# Mutating an antibody Fv against a bulb-type lectin domain

The target was a bulb-type lectin domain-containing protein from *Mucilaginibacter*.

Target sequence: MRYTIDLNKITLANGYSIEFNYKIKKTLTVHDVVIIVIDPPYDVIYNYNVFAISLTGDFLWRIGEIGSYCWESDHCPYVEAIVNENHELVLFNWCDTAVIVNYQTGQVIRTYQTK

Starting Fv, numbered sequentially along each chain: VH: EVQLQQSGAELVRPGALVKLSCKASGFDFERHLTHWVKQRPEQGLEWIGWILAYVNITIYDPRFRGKASITADTSSNTAYLQLSSLTSEDAAVYYCATSTIKYRHNMDYWGQGTTLTVSA VL: DIQMTQSPSSLFASLGGKVTITCKASQDISNKVAWFQHKPGKGPRLLIHYASTFQPGIPSRFSGSGSGRDYSFSISNLEPEDIATYYCLQTYDGVTFGGGTKLEIK

The two are predicted to dock like this:
Amino acid sequence: MRYTIDLNKITLANGYSIEFNYKIKKTLTVHDVVIIVIDPPYDVIYNYNVFAISLTGDFLWRIGEIGSYCWESDHCPYVEAIVNENHELVLFNWCDTAVIVNYQTGQVIRTYQTK
Amino acid sequence: EVQLQQSGAELVRPGALVKLSCKASGFDFERHLTHWVKQRPEQGLEWIGWILAYVNITIYDPRFRGKASITADTSSNTAYLQLSSLTSEDAAVYYCATSTIKYRHNMDYWGQGTTLTVSA
Amino acid sequence: DIQMTQSPSSLFASLGGKVTITCKASQDISNKVAWFQHKPGKGPRLLIHYASTFQPGIPSRFSGSGSGRDYSFSISNLEPEDIATYYCLQTYDGVTFGGGTKLEIK
């Protein structure tokens, strides 16, 4: 077992425990990188709610801005993460935007609307 | 110009709780890692964990889960180490140190240390 | 958990001489080794990271080498200010210091 989840905490196989501000909603492992989506309260604007750590506990990146649309005053946290058929990390936010991300760096490669 | 100023020596009773502080200046505290390290005589250095203050993410060595709690106050650029249920094994010098996220193992700057004594 | 076995635990050397300290990891740690100098009353000082890369301002008489599980740290042309305890540190999987080597100069 590579890691376990308990509310806002992830415990890695080496026994190290990482704690976040909010409950962990989703995790996805891409090679040796753990993608973590946390679940902010609906009454808080917290749109950059995706983080990456290594399986050994290194902090790698936090998702950044995705351009000029709908991030300032809107509630657009991420709700899902997958690896697509082209082996790309795809994040989906609450505002119908899919974001393709370099899993090693967190760099936003491109975006598209899902509706 | 980079400085980490730690709080003064503490003398506490077994079973008590203590909170040590580490005030940072001369760098971007909230976007650097702040580490805590324990030193006991004859036992060398033990890494406790770090905090990344701007997102309030902490990590702990399994030997310190339940013992240590690391927090930060970004308004005062201060990191804290709280130790609970103190025993004689917690008596040590505690250091804070800083590193960048990219080079997290490069703990370049260290505080002067805080001596914790646990007396009966 | 990765163990770091540092040797020797203490040593004596002459001014102008050379010493070598070793650290052996319990597994391959891919050069994720740092070396620290620690003098009483001060915080540790980072000398070398990634097995052999110098921190800014570190004298060239310090050196680090190694790969895999086996790493070495050397001080040549020893000076009185080199009296200290030296530690290796692995950061490949978790964070583990070696047991330390106390250096005395006679």

All structures, and the effect of every mutation, were inferred from computational predictions rather than measured.

## Round 1: H:I57N

Consider H:I57N, which greatly worsened predicted binding relative to the starting design, the first incumbent. (H: and L: mark the antibody's heavy and light chains; unprefixed residues belong to the target.) H:Ile57, in CDR-H2, had rested against Phe20, Phe51 and Phe59, whereas the variant could not be placed reliably on the target. Isoleucine's branched hydrocarbon probably fitted this aromatic cluster closely, and asparagine matched neither its shape nor its nonpolar character. The mutation was discarded.

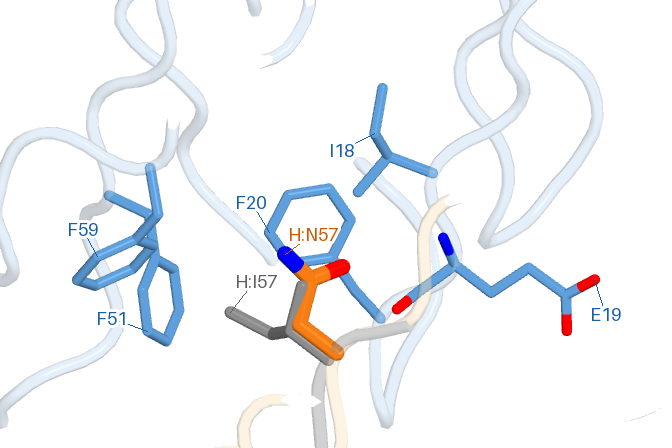
H:I57N overlaid on the earlier pose near Phe20, Phe51 and Phe59, with the old side chain gray, the new one orange and target residues blue. These views use one predicted model apiece and draw its polar contacts as dashes; the text goes by what most predictions agree on, which may be fewer bonds.

## Round 2: H:I59E + L:D93Q

Evaluating H:I59E + L:D93Q suggested far poorer binding, and both were dropped. H:Ile59 of CDR-H2 had lain against Tyr16, Ile18 and Gly57, while L:Asp93 of CDR-L3 had hydrogen-bonded to Asn14 and touched Thr56. No dependable complex emerged. Burying a carboxylate on a largely nonpolar surface would be costly, and the longer glutamine might have overshot Asn14, but the effects could not be separated.

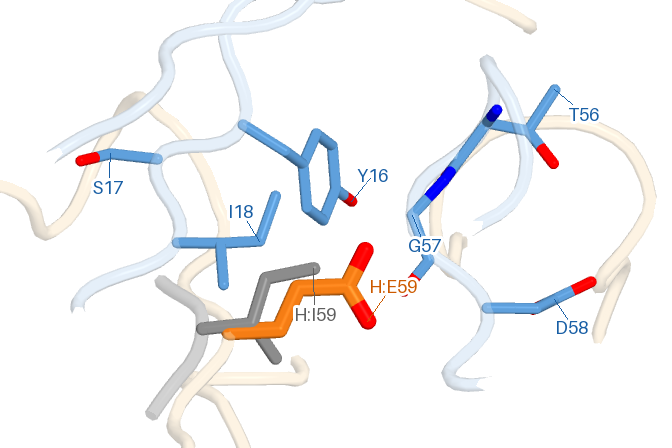
H:I59E overlaid on the earlier pose near Tyr16, Ile18 and Gly57.

## Round 3: H:W50D + H:N56S + H:I57L

The effect of H:W50D + H:N56S + H:I57L on predicted target engagement was a steep reduction, so the incumbent stood. Within CDR-H2, H:Trp50 and H:Ile57 had both contacted Phe59, and H:Asn56 had formed a hydrogen bond with Asn21. The variant exchanged a broad aromatic ring for a small charged group, shortened the hydrogen-bonding side chain and reshaped the aliphatic one. Any of these might have left its position on the target uncertain.

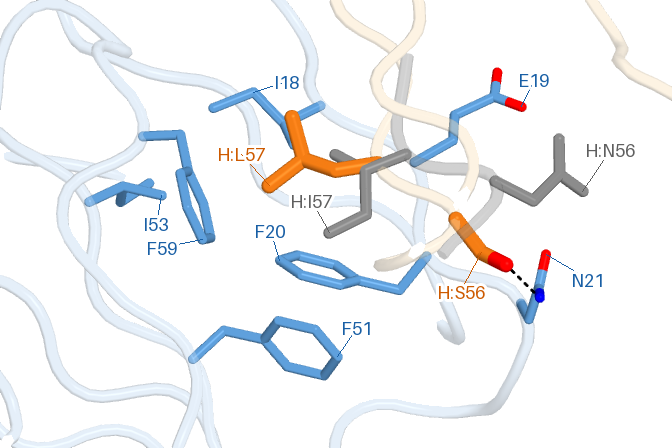
H:I57L and H:N56S near Phe20, Asn21, Phe51 and Phe59.

## Round 4: H:T58K

Following H:T58K, the antibody was predicted to bind more tightly, and this variant became the incumbent. Threonine and lysine at this CDR-H2 position made the same backbone-to-backbone hydrogen bond with Glu19, in a target strand, so the contacts did not explain the gain. Such a bond can survive a change of side chain because it uses only main-chain atoms. A positive charge near Glu19 may have helped, although no salt bridge appeared.

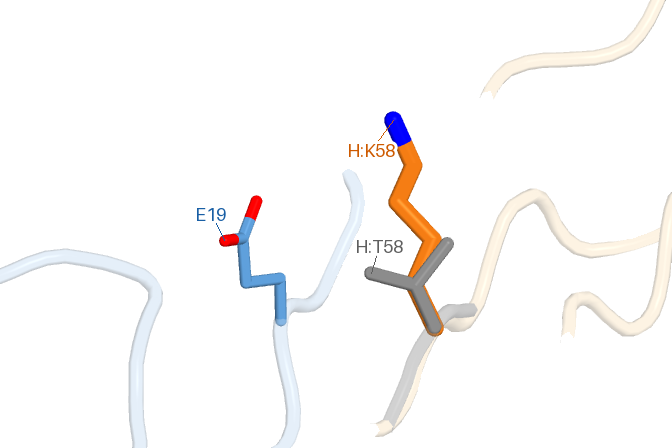
H:T58K beside Glu19.

## Round 5: H:L52Y + H:I57R + H:I59H

Consider H:L52Y + H:I57R + H:I59H, which sharply weakened predicted binding and was rejected. H:Leu52 in CDR-H2 had leaned on Phe59, H:Ile57 on the whole aromatic cluster, and H:Ile59 on the surface around Tyr16 and Ile18. Every replacement was larger and more polar, and the model found no convincing arrangement for the complex. Crowding and the burial of polar groups were plausible causes.

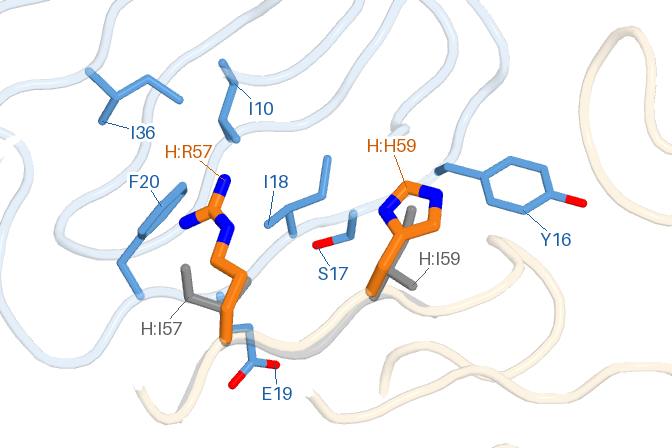
H:I57R and H:I59H overlaid on the earlier pose near Tyr16, Ile18 and Phe20.

## Round 6: H:R104K + H:H105F + L:D93E

Modelling H:R104K + H:H105F + L:D93E suggested much poorer binding, leaving the incumbent unchanged. In CDR-H3, H:Arg104 had formed a salt bridge with Asp58, which H:His105 only grazed; L:Asp93 had bonded to Asn14. Lysine and glutamate preserved the original charges, yet no trustworthy pose resulted. Altered reach may have mattered, as may the phenyl ring introduced at H:105.

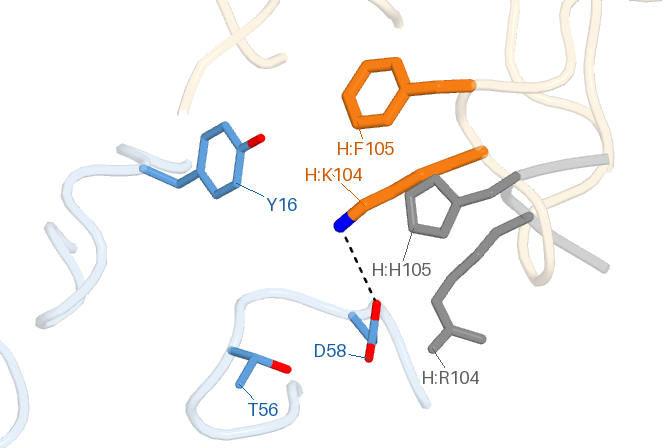
H:R104K and H:H105F near Tyr16, Thr56 and Asp58.

## Round 7: H:I57D + H:I59H + H:H105R

Under H:I57D + H:I59H + H:H105R, predicted engagement fell far below the incumbent's, and none was retained. Arginine might in principle have complemented Asp58 better than the lightly touching H:His105, but the complex was too uncertain to show this. The likelier influence was the loss of both CDR-H2 isoleucines, which put a carboxylate where the phenylalanines had been met and an imidazole where Ile18 had been.

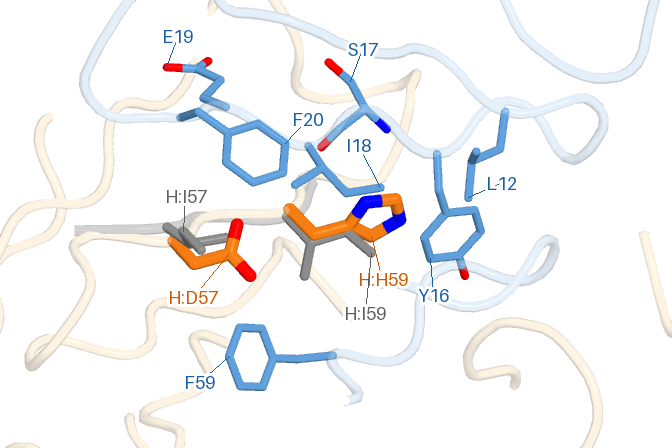
H:I57D and H:I59H overlaid on the earlier pose near Tyr16, Ile18, Phe20 and Phe59.

## Round 8: H:V55I + L:D93I

Following H:V55I + L:D93I, the antibody was expected to bind far less tightly, and the pair was set aside. H:Val55 of CDR-H2 had nestled against Phe51 and Arg62, where an extra carbon may have been hard to accommodate. At L:93, isoleucine lacked any side-chain group able to hydrogen-bond with Asn14. Without a reliable structure, neither explanation could be preferred.

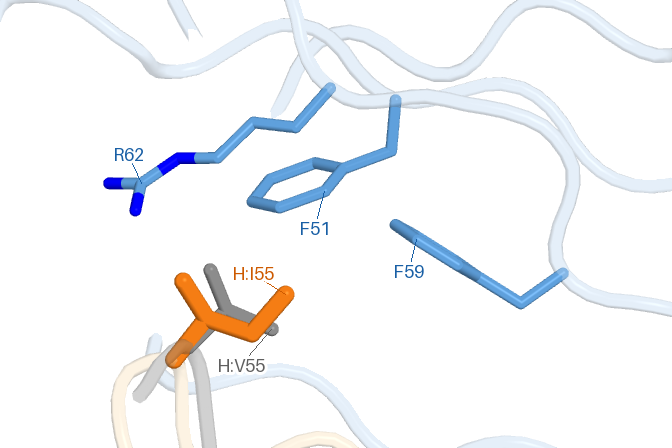
H:V55I near Phe51, Phe59 and Arg62.

## Round 9: H:Y54L + H:N56Q + L:D93L

Consider H:Y54L + H:N56Q + L:D93L, which lowered predicted binding severely and was not adopted. H:Tyr54 of CDR-H2 had merely brushed Arg62, but H:Asn56 and L:Asp93 had hydrogen-bonded to Asn21 and Asn14, respectively. Glutamine lengthened one polar side chain and leucine eliminated the other. Because hydrogen bonds depend on distance and direction, these mutations might explain why no credible pose was found.

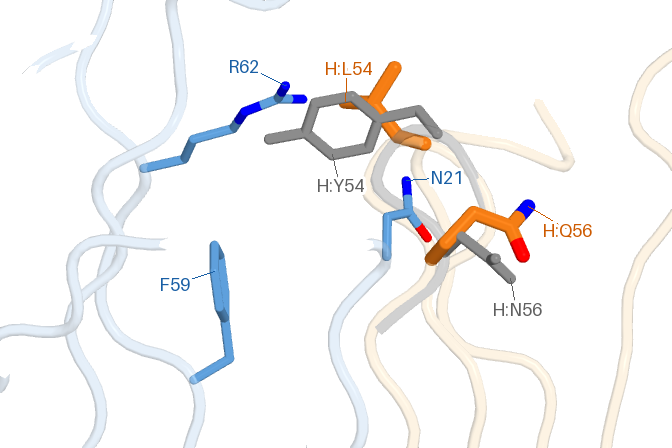
H:N56Q and H:Y54L near Asn21, Phe59 and Arg62.

## Round 10: H:H105N + L:V95F

Evaluating H:H105N + L:V95F suggested better binding, and both joined H:T58K in a new incumbent. The faint contact of H:His105 with Asp58 disappeared, and H:Asn105 made no persistent contact in its place. In CDR-L3, L:Phe95 kept the backbone hydrogen bond that valine had made to Tyr16. No new interaction accounted for the improvement, and neither mutation could be credited alone.

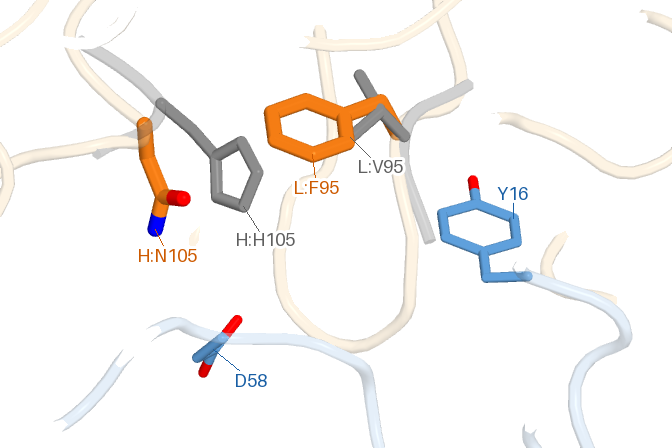
L:V95F and H:H105N near Tyr16 and Asp58.

## Round 11: H:I57L

The effect of H:I57L on predicted engagement was a large loss, and isoleucine was kept. Its contacts with Phe20, Phe51 and Phe59 gave way to an unresolved binding mode. Leucine has the same composition and similar hydrophobicity but branches one carbon farther from the backbone, so the aromatic cluster appeared to select for shape as well as chemistry. This mutation alone might therefore have sufficed to cause the loss in round 3.

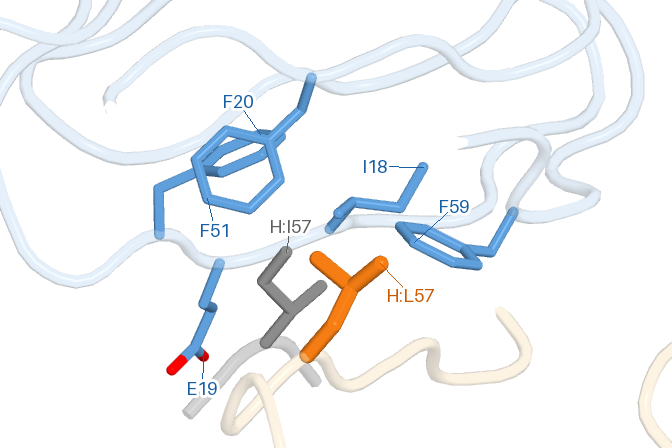
H:I57L near Phe20, Phe51 and Phe59.

## Round 12: L:G94F

Following L:G94F, the antibody was predicted to bind much less tightly, and the incumbent remained. L:Gly94 in CDR-L3 had made only glancing contact with Tyr16 and Thr56, yet the phenylalanine variant had no well-defined pose. There may have been no room for a ring, or the loop may have needed a backbone conformation that glycine adopts readily. Light contact evidently did not guarantee freedom to mutate.

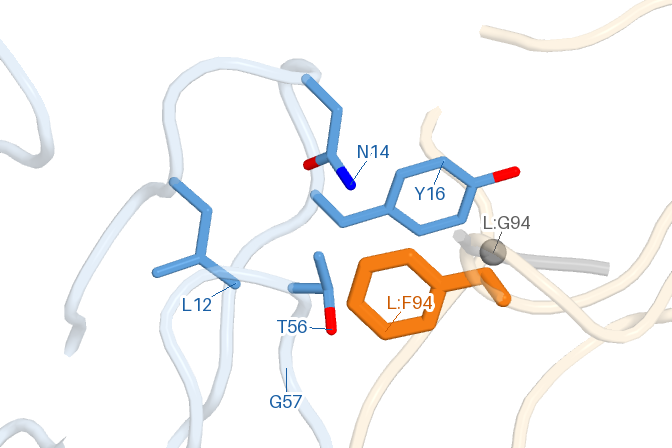
L:G94F near Asn14, Tyr16 and Thr56.

## Round 13: H:R104Q + H:N106R + L:D93N

Consider H:R104Q + H:N106R + L:D93N, which greatly improved predicted binding; all three entered the incumbent. H:Gln104 gave up arginine's salt bridge but still lay against Asp58, and it gained both packing with Phe59 and a hydrogen bond to that residue's backbone. L:Asn93, nearly the same shape as aspartate, preserved the bond to Asn14 and the contact with Thr56. Position H:106 in CDR-H3 had no stable target contact before or after.

The neutral amides may have been cheaper to bury than the charges they replaced, and glutamine's new contacts offered a plausible source of the gain. No variant isolated these contributions, but the salt bridge was dispensable in this combination.

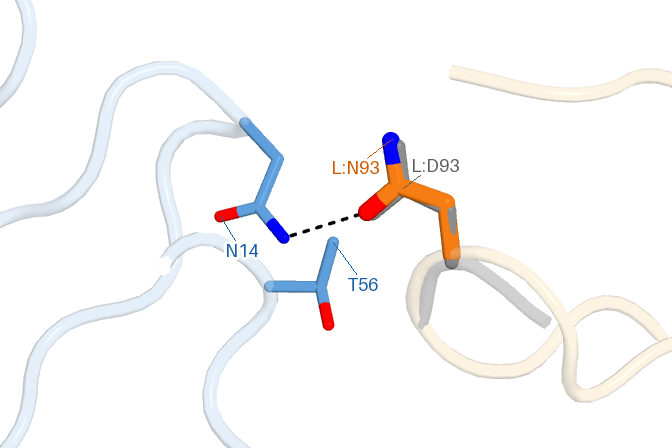
L:D93N beside Asn14 and Thr56.

## Round 14: H:L52F

Modelling H:L52F suggested essentially unchanged binding, so the incumbent kept its leucine. Both side chains rested on Phe59, and the larger ring acquired no additional partner. This position seemed to accept either nonpolar shape, in contrast to the strict preference at H:57.

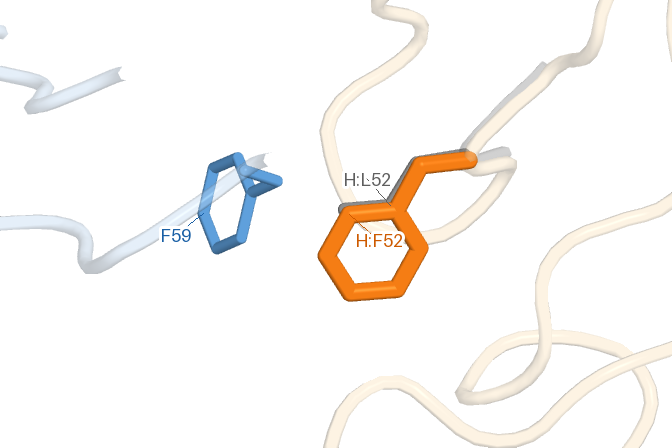
H:L52F beside Phe59.

## Round 15: H:L52V + H:Y54D + H:I59D

With H:L52V + H:Y54D + H:I59D, predicted engagement dropped steeply, and the variant was abandoned. Valine shortened a side chain that had reached Phe59, while one aspartate replaced a tyrosine skimming Phe59 and Arg62. The other displaced H:Ile59 from Tyr16, Ile18 and Gly57. The complex could not be modelled with confidence. Charge on that largely nonpolar surface was a reasonable suspect, as in round 2, though again it was not tested alone.

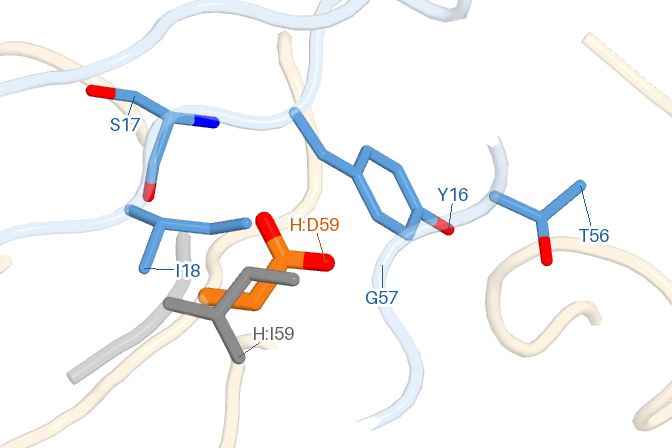
H:I59D overlaid on the earlier pose near Tyr16, Ile18 and Gly57.

## Round 16: H:Y54L + H:N56M

Following H:Y54L + H:N56M, the antibody was expected to bind less tightly, and neither was carried forward. H:Leu54 lost tyrosine's marginal contacts with Phe59 and Arg62. H:Asn56 had both packed against and hydrogen-bonded to Asn21, whereas methionine only grazed Glu19 and Asn21. Losing the amide's bond was the more evident cost, although the mutation at H:54 may have contributed.

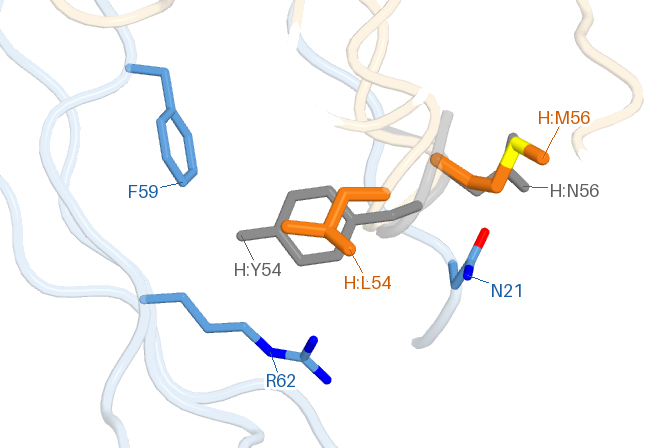
H:N56M and H:Y54L near Asn21, Phe59 and Arg62.

## Round 17: H:K58R + H:I101V + H:Q104Y

Consider H:K58R + H:I101V + H:Q104Y, which worsened predicted binding and left the incumbent in place. H:Arg58 kept the backbone bond with Glu19 and formed a salt bridge where lysine had simply packed against it. In CDR-H3, H:Val101 still touched Phe59, as isoleucine had. H:Tyr104 contacted and hydrogen-bonded to Asp58 but lost glutamine's interactions with Phe59, while framework H:Asp61 gained a hydrogen bond to Tyr16. The added polar contacts may have failed to compensate for a looser hold on Phe59.

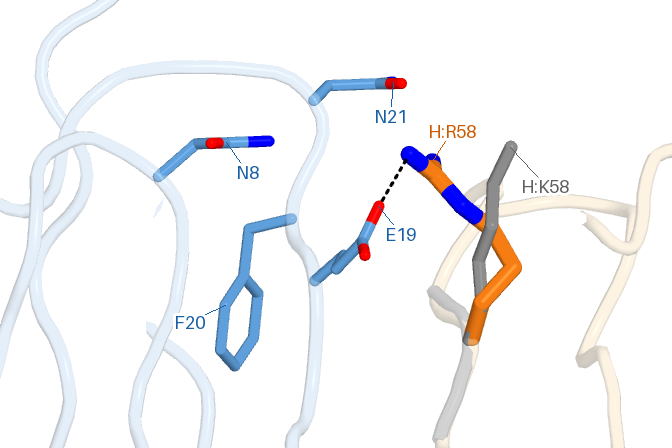
H:K58R near Glu19, Phe20 and Asn21.

## The final design

The best design came from round 13 and carried H:T58K + H:R104Q + H:H105N + H:N106R + L:D93N + L:V95F. Its interface was modelled confidently, and its predicted binding was far better than that of the starting Fv.

Final sequence: VH: EVQLQQSGAELVRPGALVKLSCKASGFDFERHLTHWVKQRPEQGLEWIGWILAYVNIKIYDPRFRGKASITADTSSNTAYLQLSSLTSEDAAVYYCATSTIKYQNRMDYWGQGTTLTVSA VL: DIQMTQSPSSLFASLGGKVTITCKASQDISNKVAWFQHKPGKGPRLLIHYASTFQPGIPSRFSGSGSGRDYSFSISNLEPEDIATYYCLQTYNGFTFGGGTKLEIK

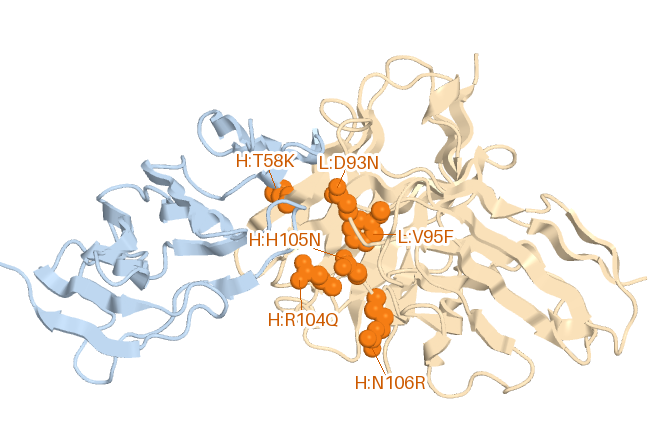
The whole final complex, with the target pale blue, the antibody pale orange and side chains that differ from the start shown as orange spheres.

## What the predictions favored

The predictions favored closely fitted nonpolar side chains on the target's aromatic cluster. Phe59 was met by H:Trp50, H:Leu52, H:Ile57 and H:Ile101, and Phe51 by H:Val55 and H:Ile57. The clearest requirement was isoleucine at H:57, whereas H:52 also accepted phenylalanine. H:Ile59 covered Tyr16 and Ile18, and every variant with a polar replacement there fared much worse, though always alongside other mutations.

Along the target strand from Gly15 to Glu19, the favored designs kept backbone hydrogen bonds from H:58, H:Tyr60 and L:95. Lysine was preferred to threonine at H:58, and phenylalanine was accommodated at L:95. Framework residues H:Trp47, H:Asp61, H:Pro62 and H:Arg65 also lined this strand but were never varied.

At the target's loops, the best design used neutral amides: H:Asn56 for Asn21, L:Asn93 for Asn14 and H:Gln104 for the Phe59 backbone. The predictions argued against reshaping H:57, adding bulk at L:Gly94 and, more tentatively, placing charge at H:59 or longer or nonpolar side chains at H:56 and L:93. They gave no reason to pursue salt bridges at the expense of the fit around Phe59.